# Designing a minibinder against a MaoC-like domain

The target is a MaoC-like domain-containing protein from Alphaproteobacteria. The binding site centres on the edge of a β-sheet, with a helix on one side and a loop rich in basic residues on the other.

Target sequence: MKSPAPPGVPVLYYEDLEEGHEQWGGETVVTREEIMAHAREYDPWPFHTDEERAKESVFGELVASGGYTIGLWFKLGHQLLNDFGEVWAMMGGVEWKARFVRGVAPGTRLRFMRRVSGKRASSKPGRGVLFIHSEIVDQDTGNPVMTIDEVALVACRP

Starting binder, 90 residues: GIRELSLFIDKGEGSFLEFQYYYDEDNPGTGVVQYYLQSYDSETGEYESEFYFRNILPDDDDLAEDSFLDIDLDRASPDEIEALARSLAE

Backbone model:
């Protein structure tokens, strides 16, 4: 993250972020129009753009693309920075693995969470390594539709 | 210059791997590895997929110990990275 924290929002550094530290975000609702518009531009598989053909797919219905769902992860994470929560002094992501657990159909109500799953000191001064587990959760079922595990760099307190 | 290794491995029945490795022959230890893997999960009866992305950063040797992959991407040759891609498809 490169922007300063919004006024009144605490900034947490490597030393402040302990394993188990968790942050929940706000809700968004996925719409048919958003799914299809994104897919037509970036990922025009029939099961993302054509409801009739989606019924014949392994998903059995229109579903959001993986790229759209990753985009929601970025959107919802940015929401935390701007609206409420706390800012983590992130220096950048190094490695991500996203697992698409379940298709996201139109009308699905989603919520974001992230949790520090671990940390370790870096050999380079002024930074630490942070391990983050994130989920996009279907609010109606309580189950994740996508999980993300991340290795990232976070600043130490100046 | 910038080079690309790109693989598509069709495993049949809707399972597949799309794999890309971008690197600069003149700047070893930098690059990007990414893949998308779709597979059938016999325990759930559903198709599952994952997306992976890694920035290969210069002079950051201690990050290899934290990788989700069992390979040191900072030192791997293009041939070793191709072998990784094929093993992911297994």
């Amino acid at each position: 993250m490169k922007s300063p924290a919004p006024p009144g929002v605490p900034v947490l550094y490597y030393e402040d972020l302990e394993e188990g530290h968790e942050q929940w975000g706000g809700e968004t609702v996925v719409t048919r129009e958003e799914i299809m518009a994104h897919a037509r531009e970036y990922d025009p598989w029939p099961f993302h753009t054509d409801e009739e053909r989606a019924k014949e797919s392994v998903f059995g219905e229109l579903v959001a693309s993986g790229g759209y769902t990753i985009g929601l992860w970025f959107k919802l994470g940015h929401q935390l920075l701007n609206d409420f929560g706390e800012v983590w002094a992130m220096m950048g992501g190094v490695e991500w693995k996203a697992r698409f657990v379940r298709g996201v159909a139109p009308g699905t109500r989603l919520r974001f969470m992230r949790r520090v799953s671990g940390k370790r000191a870096s050999s380079k001064p002024g930074r630490g390594v942070l391990f983050i587990h994130s989920e996009i959760v279907d609010q109606d079922t309580g189950n994740p539709v996508m999980t993300i595990d991340e290795v990232a760099l976070v600043a130490c307190r100046p | 210059g910038i080079r690309e290794l790109s693989l598509f491995i069709d495993k049949g029945e809707g399972s597949f791997l799309e794999f890309q490795y971008y690197y600069d022959e003149d700047n070893p230890g930098t690059g990007v590895v990414q893949y998308y893997l779709q597979s059938y999960d016999s325990e759930t009866g559903e198709y599952e997929s994952e997306f992976y992305f890694r920035n290969i950063l210069p002079d950051d040797d201690d990050l290899a110990e934290d990788s989700f992959l069992d390979i040191d991407l900072d030192r791997a040759s293009p041939d070793e990275i191709e072998a990784l891609a094929r093993s992911l498809a297994e």

In the starting design, the binder's fourth strand pairs with the target strand running from V94 to F100, through backbone hydrogen bonds from binder S49, F51, F53 and N55. Side chains along such a pair alternate between two faces. On one, binder F51 and F53 meet target I70, W96 and F100. On the other, binder E50, Y52 and R54 meet the charged target residues E95, K97 and R99.

Further along the binder, D60, D62 and D66 form salt bridges in the target's basic patch of R120, K124 and R127. Binder F68 lies across the target's sheet, reaching from E95 to V151.

Every structure and binding outcome here comes from prediction, not from measurement. Each mutant is built from the running best and compared with it, and mutations always refer to the binder.

## Y52K and L63W

With Y52K and L63W, predicted binding weakens. The lysine trades the tyrosine's hydrogen bond to target E95 for a salt bridge, while the tryptophan keeps the leucine's contact with target V94 and also reaches V151.

Both look like gains, but nearby contacts slip: binder R54 leaves target V94, F68 leaves target W96, and D59 loses its backbone hydrogen bond to target K124. The bulky tryptophan may be crowding its neighbours, or the lysine may be a poor substitute for a flat ring. Neither mutation is kept.

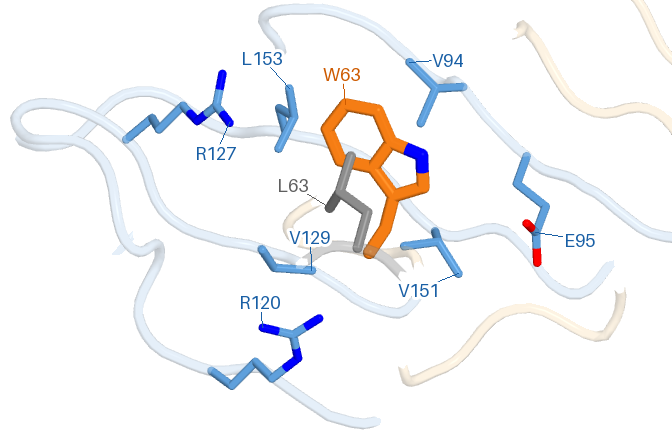
L63W near target V94, V151 and L153, with the old side chain in gray, the new one in orange and target residues in blue. Throughout, dashed lines are the polar contacts of just the one model drawn; the discussion ignores those that don't recur across predictions.

## F53W and R54V

With F53W and R54V in place, the binder roughly matches the running best in predicted binding. Tryptophan does the same job as phenylalanine, lying against target W96 and preserving the backbone pairing. Valine still touches target E95 but gives up the arginine's salt bridge to it and the contact with target V94. Binder D59 again loses its bond to target K124.

That salt bridge seems dispensable here, unless the larger ring is making up for it. The starting design remains the running best.

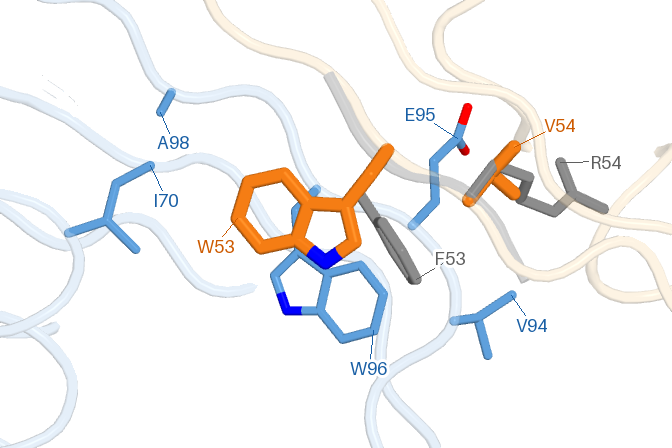
F53W and R54V beside target V94, E95 and W96.

## E48Y and E50A

For this binder, E48Y and E50A are predicted to hinder binding. Position 48 sits at the fringe of the interface, where the glutamate only grazes target F100 and the tyrosine only grazes target K97 and R99. At position 50, the glutamate rests against both K97 and R99, while alanine reaches K97 alone.

The pair removes negative charge beside these basic residues, which plausibly accounts for the decline. Both mutations are dropped.

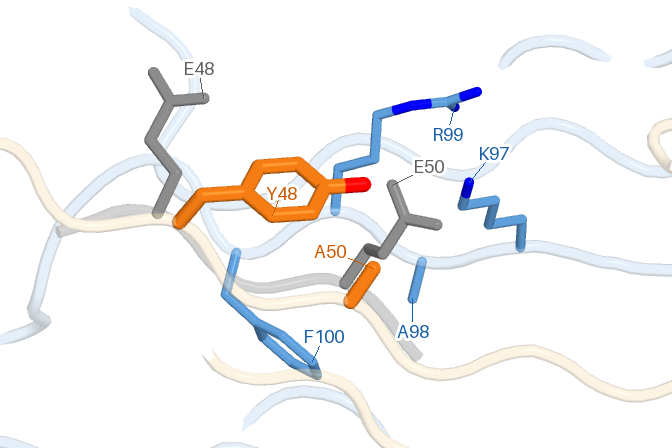
E48Y and E50A opposite target K97, R99 and F100.

## E50D and D60G

With E50D and D60G, predicted binding holds about steady. The shorter aspartate keeps the charge at position 50 and stays against target K97, though it no longer touches R99. Glycine at 60 gives up the salt bridges to target K124 and R127 and makes no lasting contact.

Exposed salt bridges often contribute little, because water solvates the separated charges well, and that may be true of D60. This mutant also loses the R99 contact without an evident cost, hinting that charge matters more than reach at position 50. The running best is unchanged.

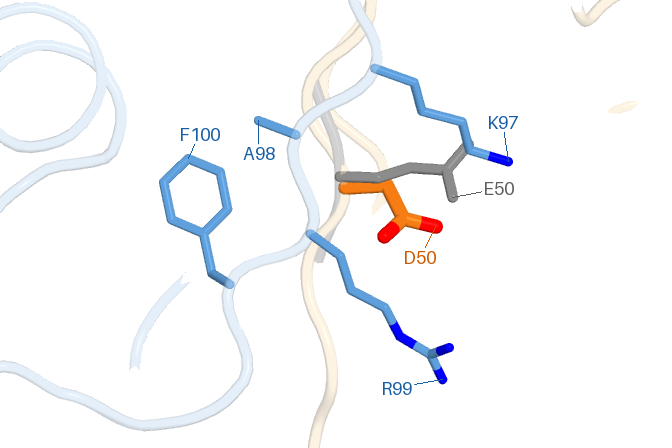
E50D next to target K97 and R99.

## Y52E and R54Q

With Y52E and R54Q in place, the binder is predicted to underperform the running best by a wide margin. No reliable bound arrangement emerges, so there are no new contacts to inspect.

In the running best, Y52 hydrogen-bonds to target E95 and R54 forms a salt bridge with it. The mutant puts a negative charge beside that glutamate while removing a positive one, so repulsion is a reasonable guess. It is set aside.

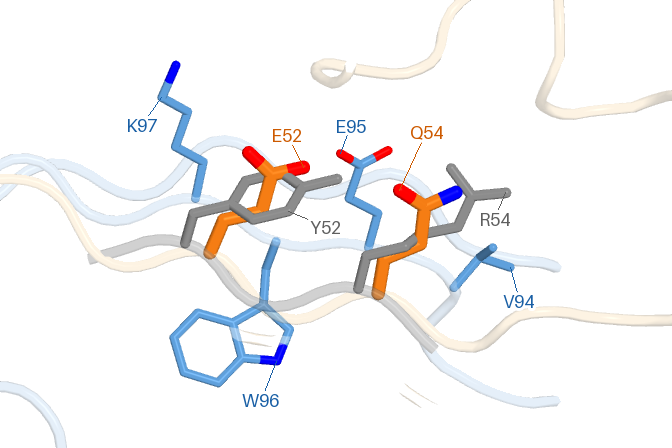
Y52E and R54Q, shown with target V94, E95 and K97.

## E50K and R54K

For this binder, E50K and R54K badly hinder predicted binding. Lysine at 50 abandons target K97 and R99 and merely brushes A98 and F100, as one might expect of a positive charge placed among positive charges. Lysine at 54 touches target E95 without the salt bridge or the V94 contact.

The disturbance spreads. Binder D59 and D62 lose backbone-mediated hydrogen bonds to the basic patch, although D62 picks up target V129 and L153, and binder D74 reaches target K97. Since valine was tolerated at 54, the charge reversal at 50 is the likelier cause. Neither mutation goes forward.

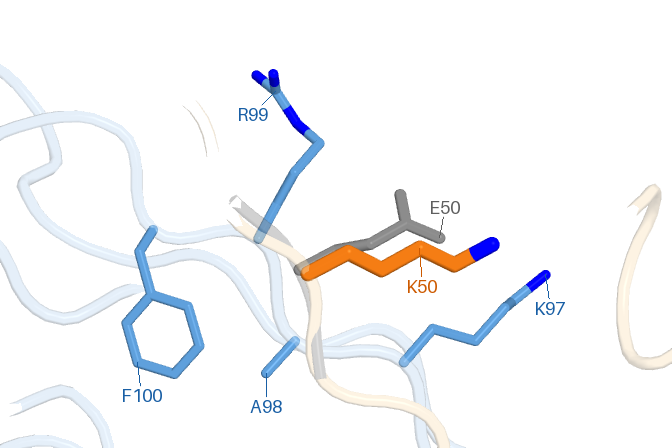
E50K facing target K97, A98, R99 and F100.

## Y52E and F68I

With Y52E and F68I, predicted binding weakens sharply. The new glutamate still rests on target E95 and K97, but it now brings a like charge close to E95 where the tyrosine offered a hydrogen bond.

F68 covers target E95, W96, K97, D149, E150 and V151, and its backbone hydrogen-bonds to E95. Isoleucine retains only the K97 contact, and binder R54 also slips off target V94. Either the repulsion or the loss of the broad ring could explain the drop. The mutant is discarded.

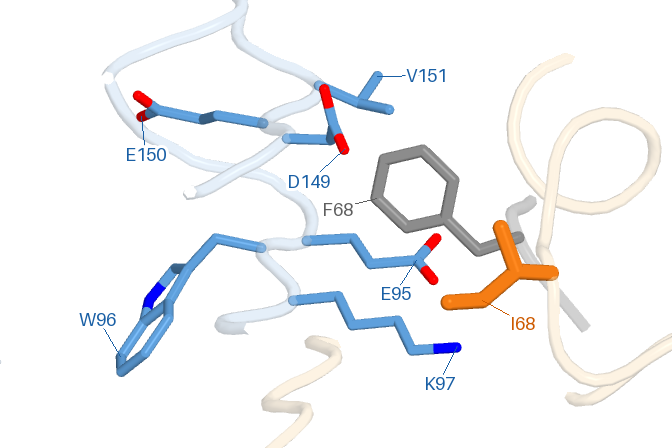
F68I over target E95, W96, K97 and D149 to V151.

## E50D and R54I

With E50D and R54I in place, the binder falls short of the running best in the prediction. This time the aspartate touches both target K97 and R99, and it joins binder E48 in forming salt bridges to R99. Isoleucine keeps only a packing contact with target E95.

Binder L57 and L63 gain contacts with target V94 and L153 respectively, but Y52 lets go of target E95 and D62 loses its salt bridge to target R127. E50D and R54V each appeared in a neutral mutant, so these indirect losses may matter more than the substitutions' own contacts. The running best stands.

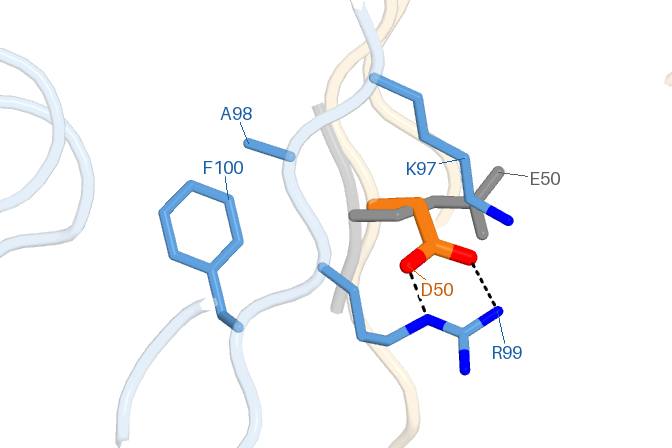
E50D alongside target K97, A98 and R99.

## Y52K and F53R

For this binder, Y52K and F53R are expected to hinder binding severely. The prediction does not settle on a trustworthy complex.

The mutant replaces adjacent aromatic residues in the middle of the pairing strand with long, flexible cations, giving up the rings that cover target E95, K97 and W96. Y52K has already appeared in a mutant with a smaller decline, which casts suspicion on an arginine at the hydrophobic spot beside W96. Both mutations are left behind.

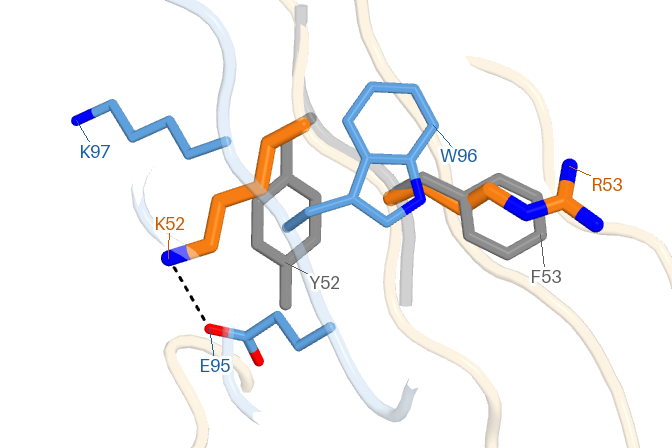
Y52K and F53R, shown with target E95, W96 and K97.

## S49F and F68K

With S49F and F68K, modelled binding weakens. Phenylalanine at 49 keeps the backbone bond to target F100 and adds packing against F100 and target G66. However, binder Y36 and F51 both lose F100, so the new ring may simply displace existing contacts. Binder E50 also loses target R99.

Lysine at 68 holds on to target E95 but none of the rest of the surface that F68 covered. Despite the acidic residues nearby, a positive charge does not appear to replace the ring. Neither change is kept.

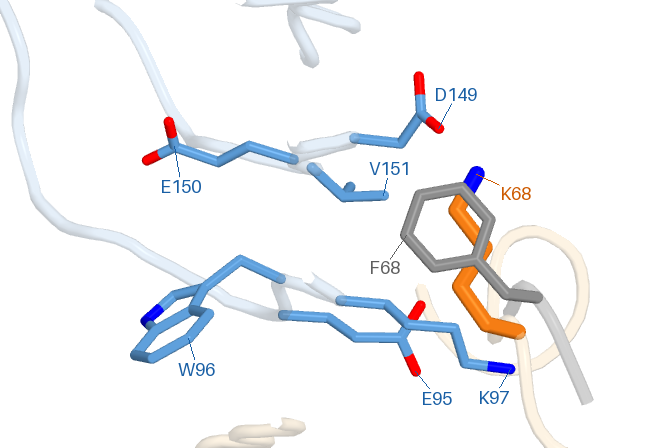
F68K near target E95, K97, D149 and V151.

## F51Y and D62E

With F51Y and D62E in place, the binder is predicted to outperform the running best. Tyrosine retains the phenylalanine's contacts with target I70 and F100 and its backbone bond to A98, and it also touches W96.

Glutamate preserves the whole network at position 62, including salt bridges to target R120 and R127 and hydrogen bonds to S122 and S123. It adds packing against S122, presumably thanks to its extra methylene. Each mutation extends a side chain slightly without sacrificing a contact, and either could be responsible. This mutant becomes the running best.

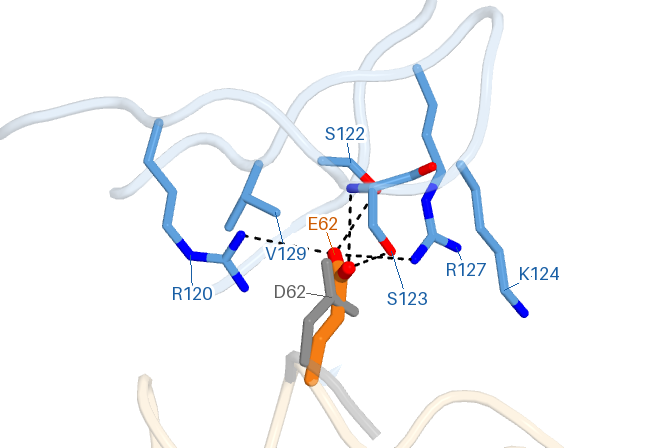
D62E among target R120, S122, S123 and R127.

## Q34R and F53I

For this binder, Q34R and F53I help predicted binding. Position 34, on the binder's third strand, has no steady contact with the target before or after. Isoleucine at 53 keeps both the backbone pairing and the packing with target W96.

The differences lie around them. Binder Y51 moves from target W96 to W73 on the helix, and N55 gains a hydrogen bond to the backbone of target G93, while E50 stops packing against target K97. A compact, β-branched isoleucine suits a strand and may let its neighbours settle, though an indirect effect of Q34R cannot be excluded. Both mutations join F51Y and D62E in the new running best.

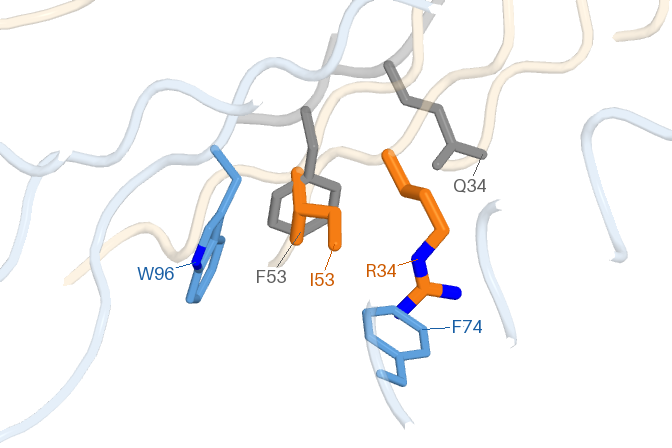
F53I and Q34R, shown with target F74 and W96.

## Y51W and N55M

With Y51W and N55M, computed binding weakens. Tryptophan keeps target I70 and the backbone bond to A98, but packs against A98 and F100 instead of W73. Methionine preserves the backbone pairing with target V94, yet loses the asparagine's packing there and its hydrogen bond to G93, which a nonpolar side chain is poorly equipped to replace.

Elsewhere, binder Y36 leaves target F100, E50 trades its salt bridge with target K97 for simple packing, and D66 shifts from target V151 toward R120. The mutations are not carried forward.

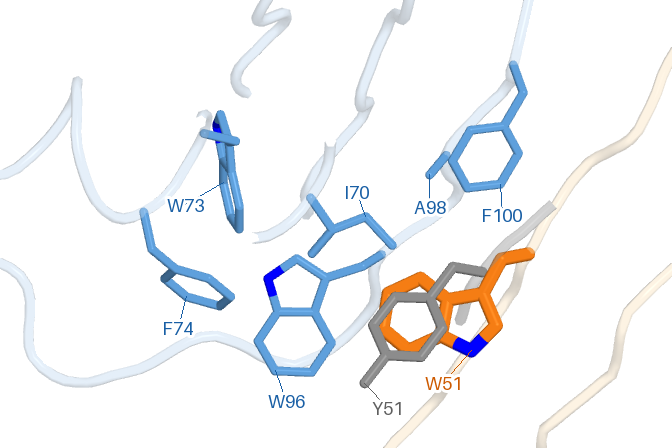
Y51W among target I70, W73, A98 and F100.

## Y23P and Y51W

With Y23P and Y51W in place, the binder trails the running best in predicted binding. The tryptophan again favors target A98 and F100 over W73. Binder E50 touches target R99 but loses its salt bridge to K97, while R54 and E62 lose packing against target V94 and S123 respectively.

Position 23 makes no steady target contact with either residue. It lies in the binder's second strand, however, where proline removes a backbone hydrogen-bond donor and could strain the fold. The running best stays as it is.

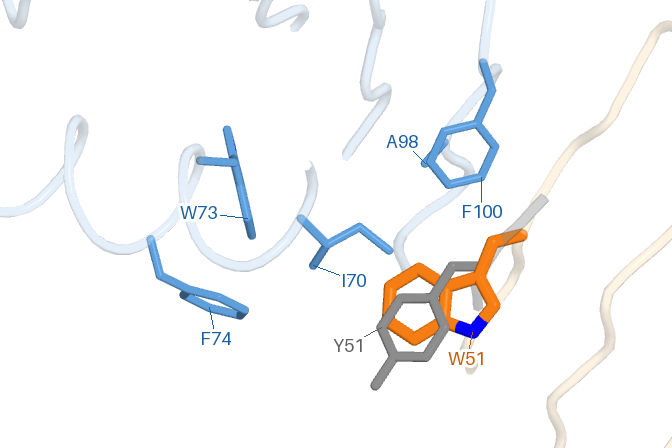
Y51W with target I70, W73, F74 and F100.

## Y36F and Y51W

For this binder, Y36F and Y51W are predicted to hinder binding. Phenylalanine at 36 touches target F100 just as the tyrosine did. The tryptophan once more misses target W73, and binder D66 shifts from target V151 toward R120.

With such a mild partner mutation, this is the clearest evidence about position 51. Y51W accompanies a decline with each of its partners, suggesting that the larger ring fits this spot less well than tyrosine. The mutant is dropped.

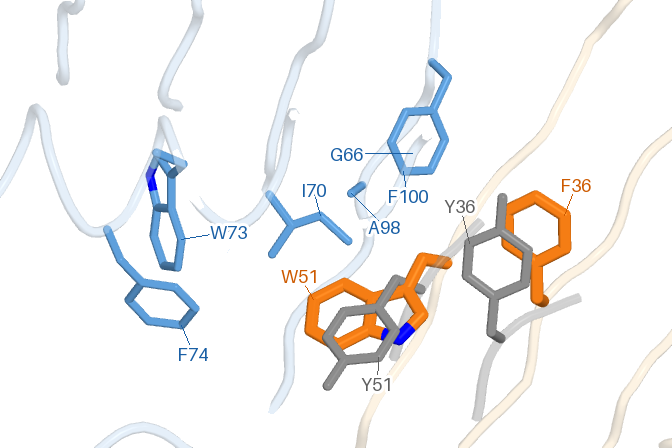
Y36F and Y51W near target I70, W73 and F100.

## E62D and F68Y

With E62D and F68Y, predicted binding weakens greatly. Aspartate keeps the hydrogen bonds to target S122 and S123 and the salt bridge to R120, and gains a backbone bond to R120, but loses R127. Tyrosine at 68 retains most of the phenylalanine's contacts, except target W96. Binder Y51 also swaps target W73 for F100, D60 loses target K124, and D66 loses target V151.

These scattered changes do not fully explain so large a drop. Aspartate served at 62 in the starting design, so the added hydroxyl at 68 is a suspect, though it is never tested alone. Neither mutation is kept.

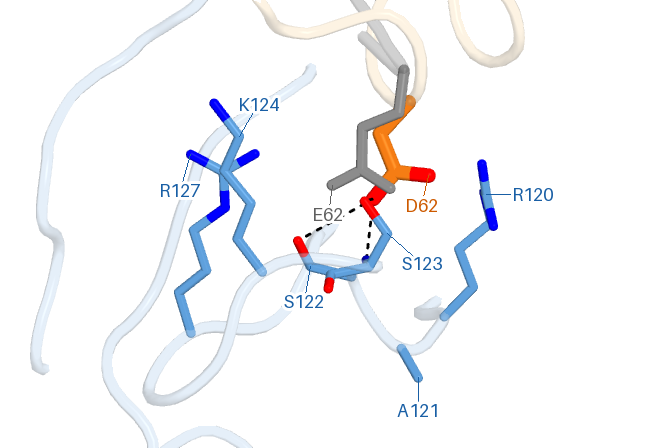
E62D beside target R120, S122, S123 and R127.

## The final design

The best design overall carries Q34R, F51Y, F53I and D62E. It is predicted to bind far better than the starting design, and its modelled interface is confident.

Final sequence: GIRELSLFIDKGEGSFLEFQYYYDEDNPGTGVVRYYLQSYDSETGEYESEYYIRNILPDDDELAEDSFLDIDLDRASPDEIEALARSLAE

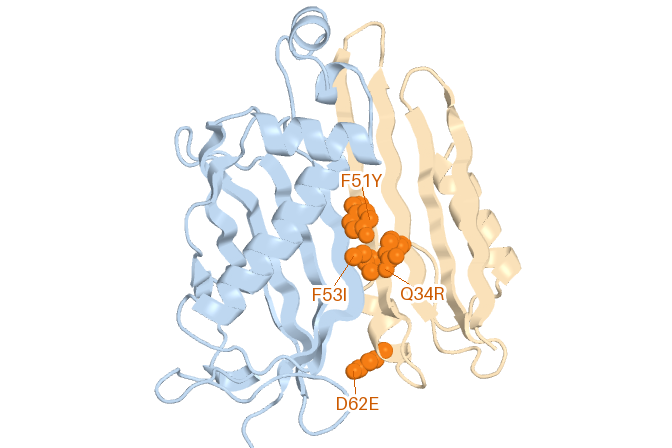
The final complex, with the target in pale blue, the binder in pale orange and the side chains that differ from the start as orange spheres.

## What this target wants from a binder

The predictions favor a binder strand that pairs with target V94 to F100 through positions 49, 51, 53 and 55. On the hydrophobic face, they favor tyrosine at 51, against target I70 and W73, and a nonpolar residue at 53, against target W96. Isoleucine is the choice at 53 in the best design, and aromatic rings are tolerated. Asparagine at 55 adds a hydrogen bond to target G93.

On the charged face, they favor an acid at 50 beside target K97 and R99, and tyrosine at 52 over target E95 and K97. Arginine at 54 pairs with E95, although that salt bridge appears less important. Beyond the strand, the preferred residues are glutamate at 62, reaching target R120, S122, S123 and R127, and phenylalanine at 68, spanning the sheet. Binder D60 seems more forgiving.

Because the mutations come in pairs, the warnings are inferences. The predictions argue against lysine or alanine at 50, tryptophan at 51, a charge at 52 or 53, and replacing F68, even with tyrosine. Added bulk at 49 or 63 also appears only in mutants predicted to bind worse, where new contacts come with the loss of existing ones.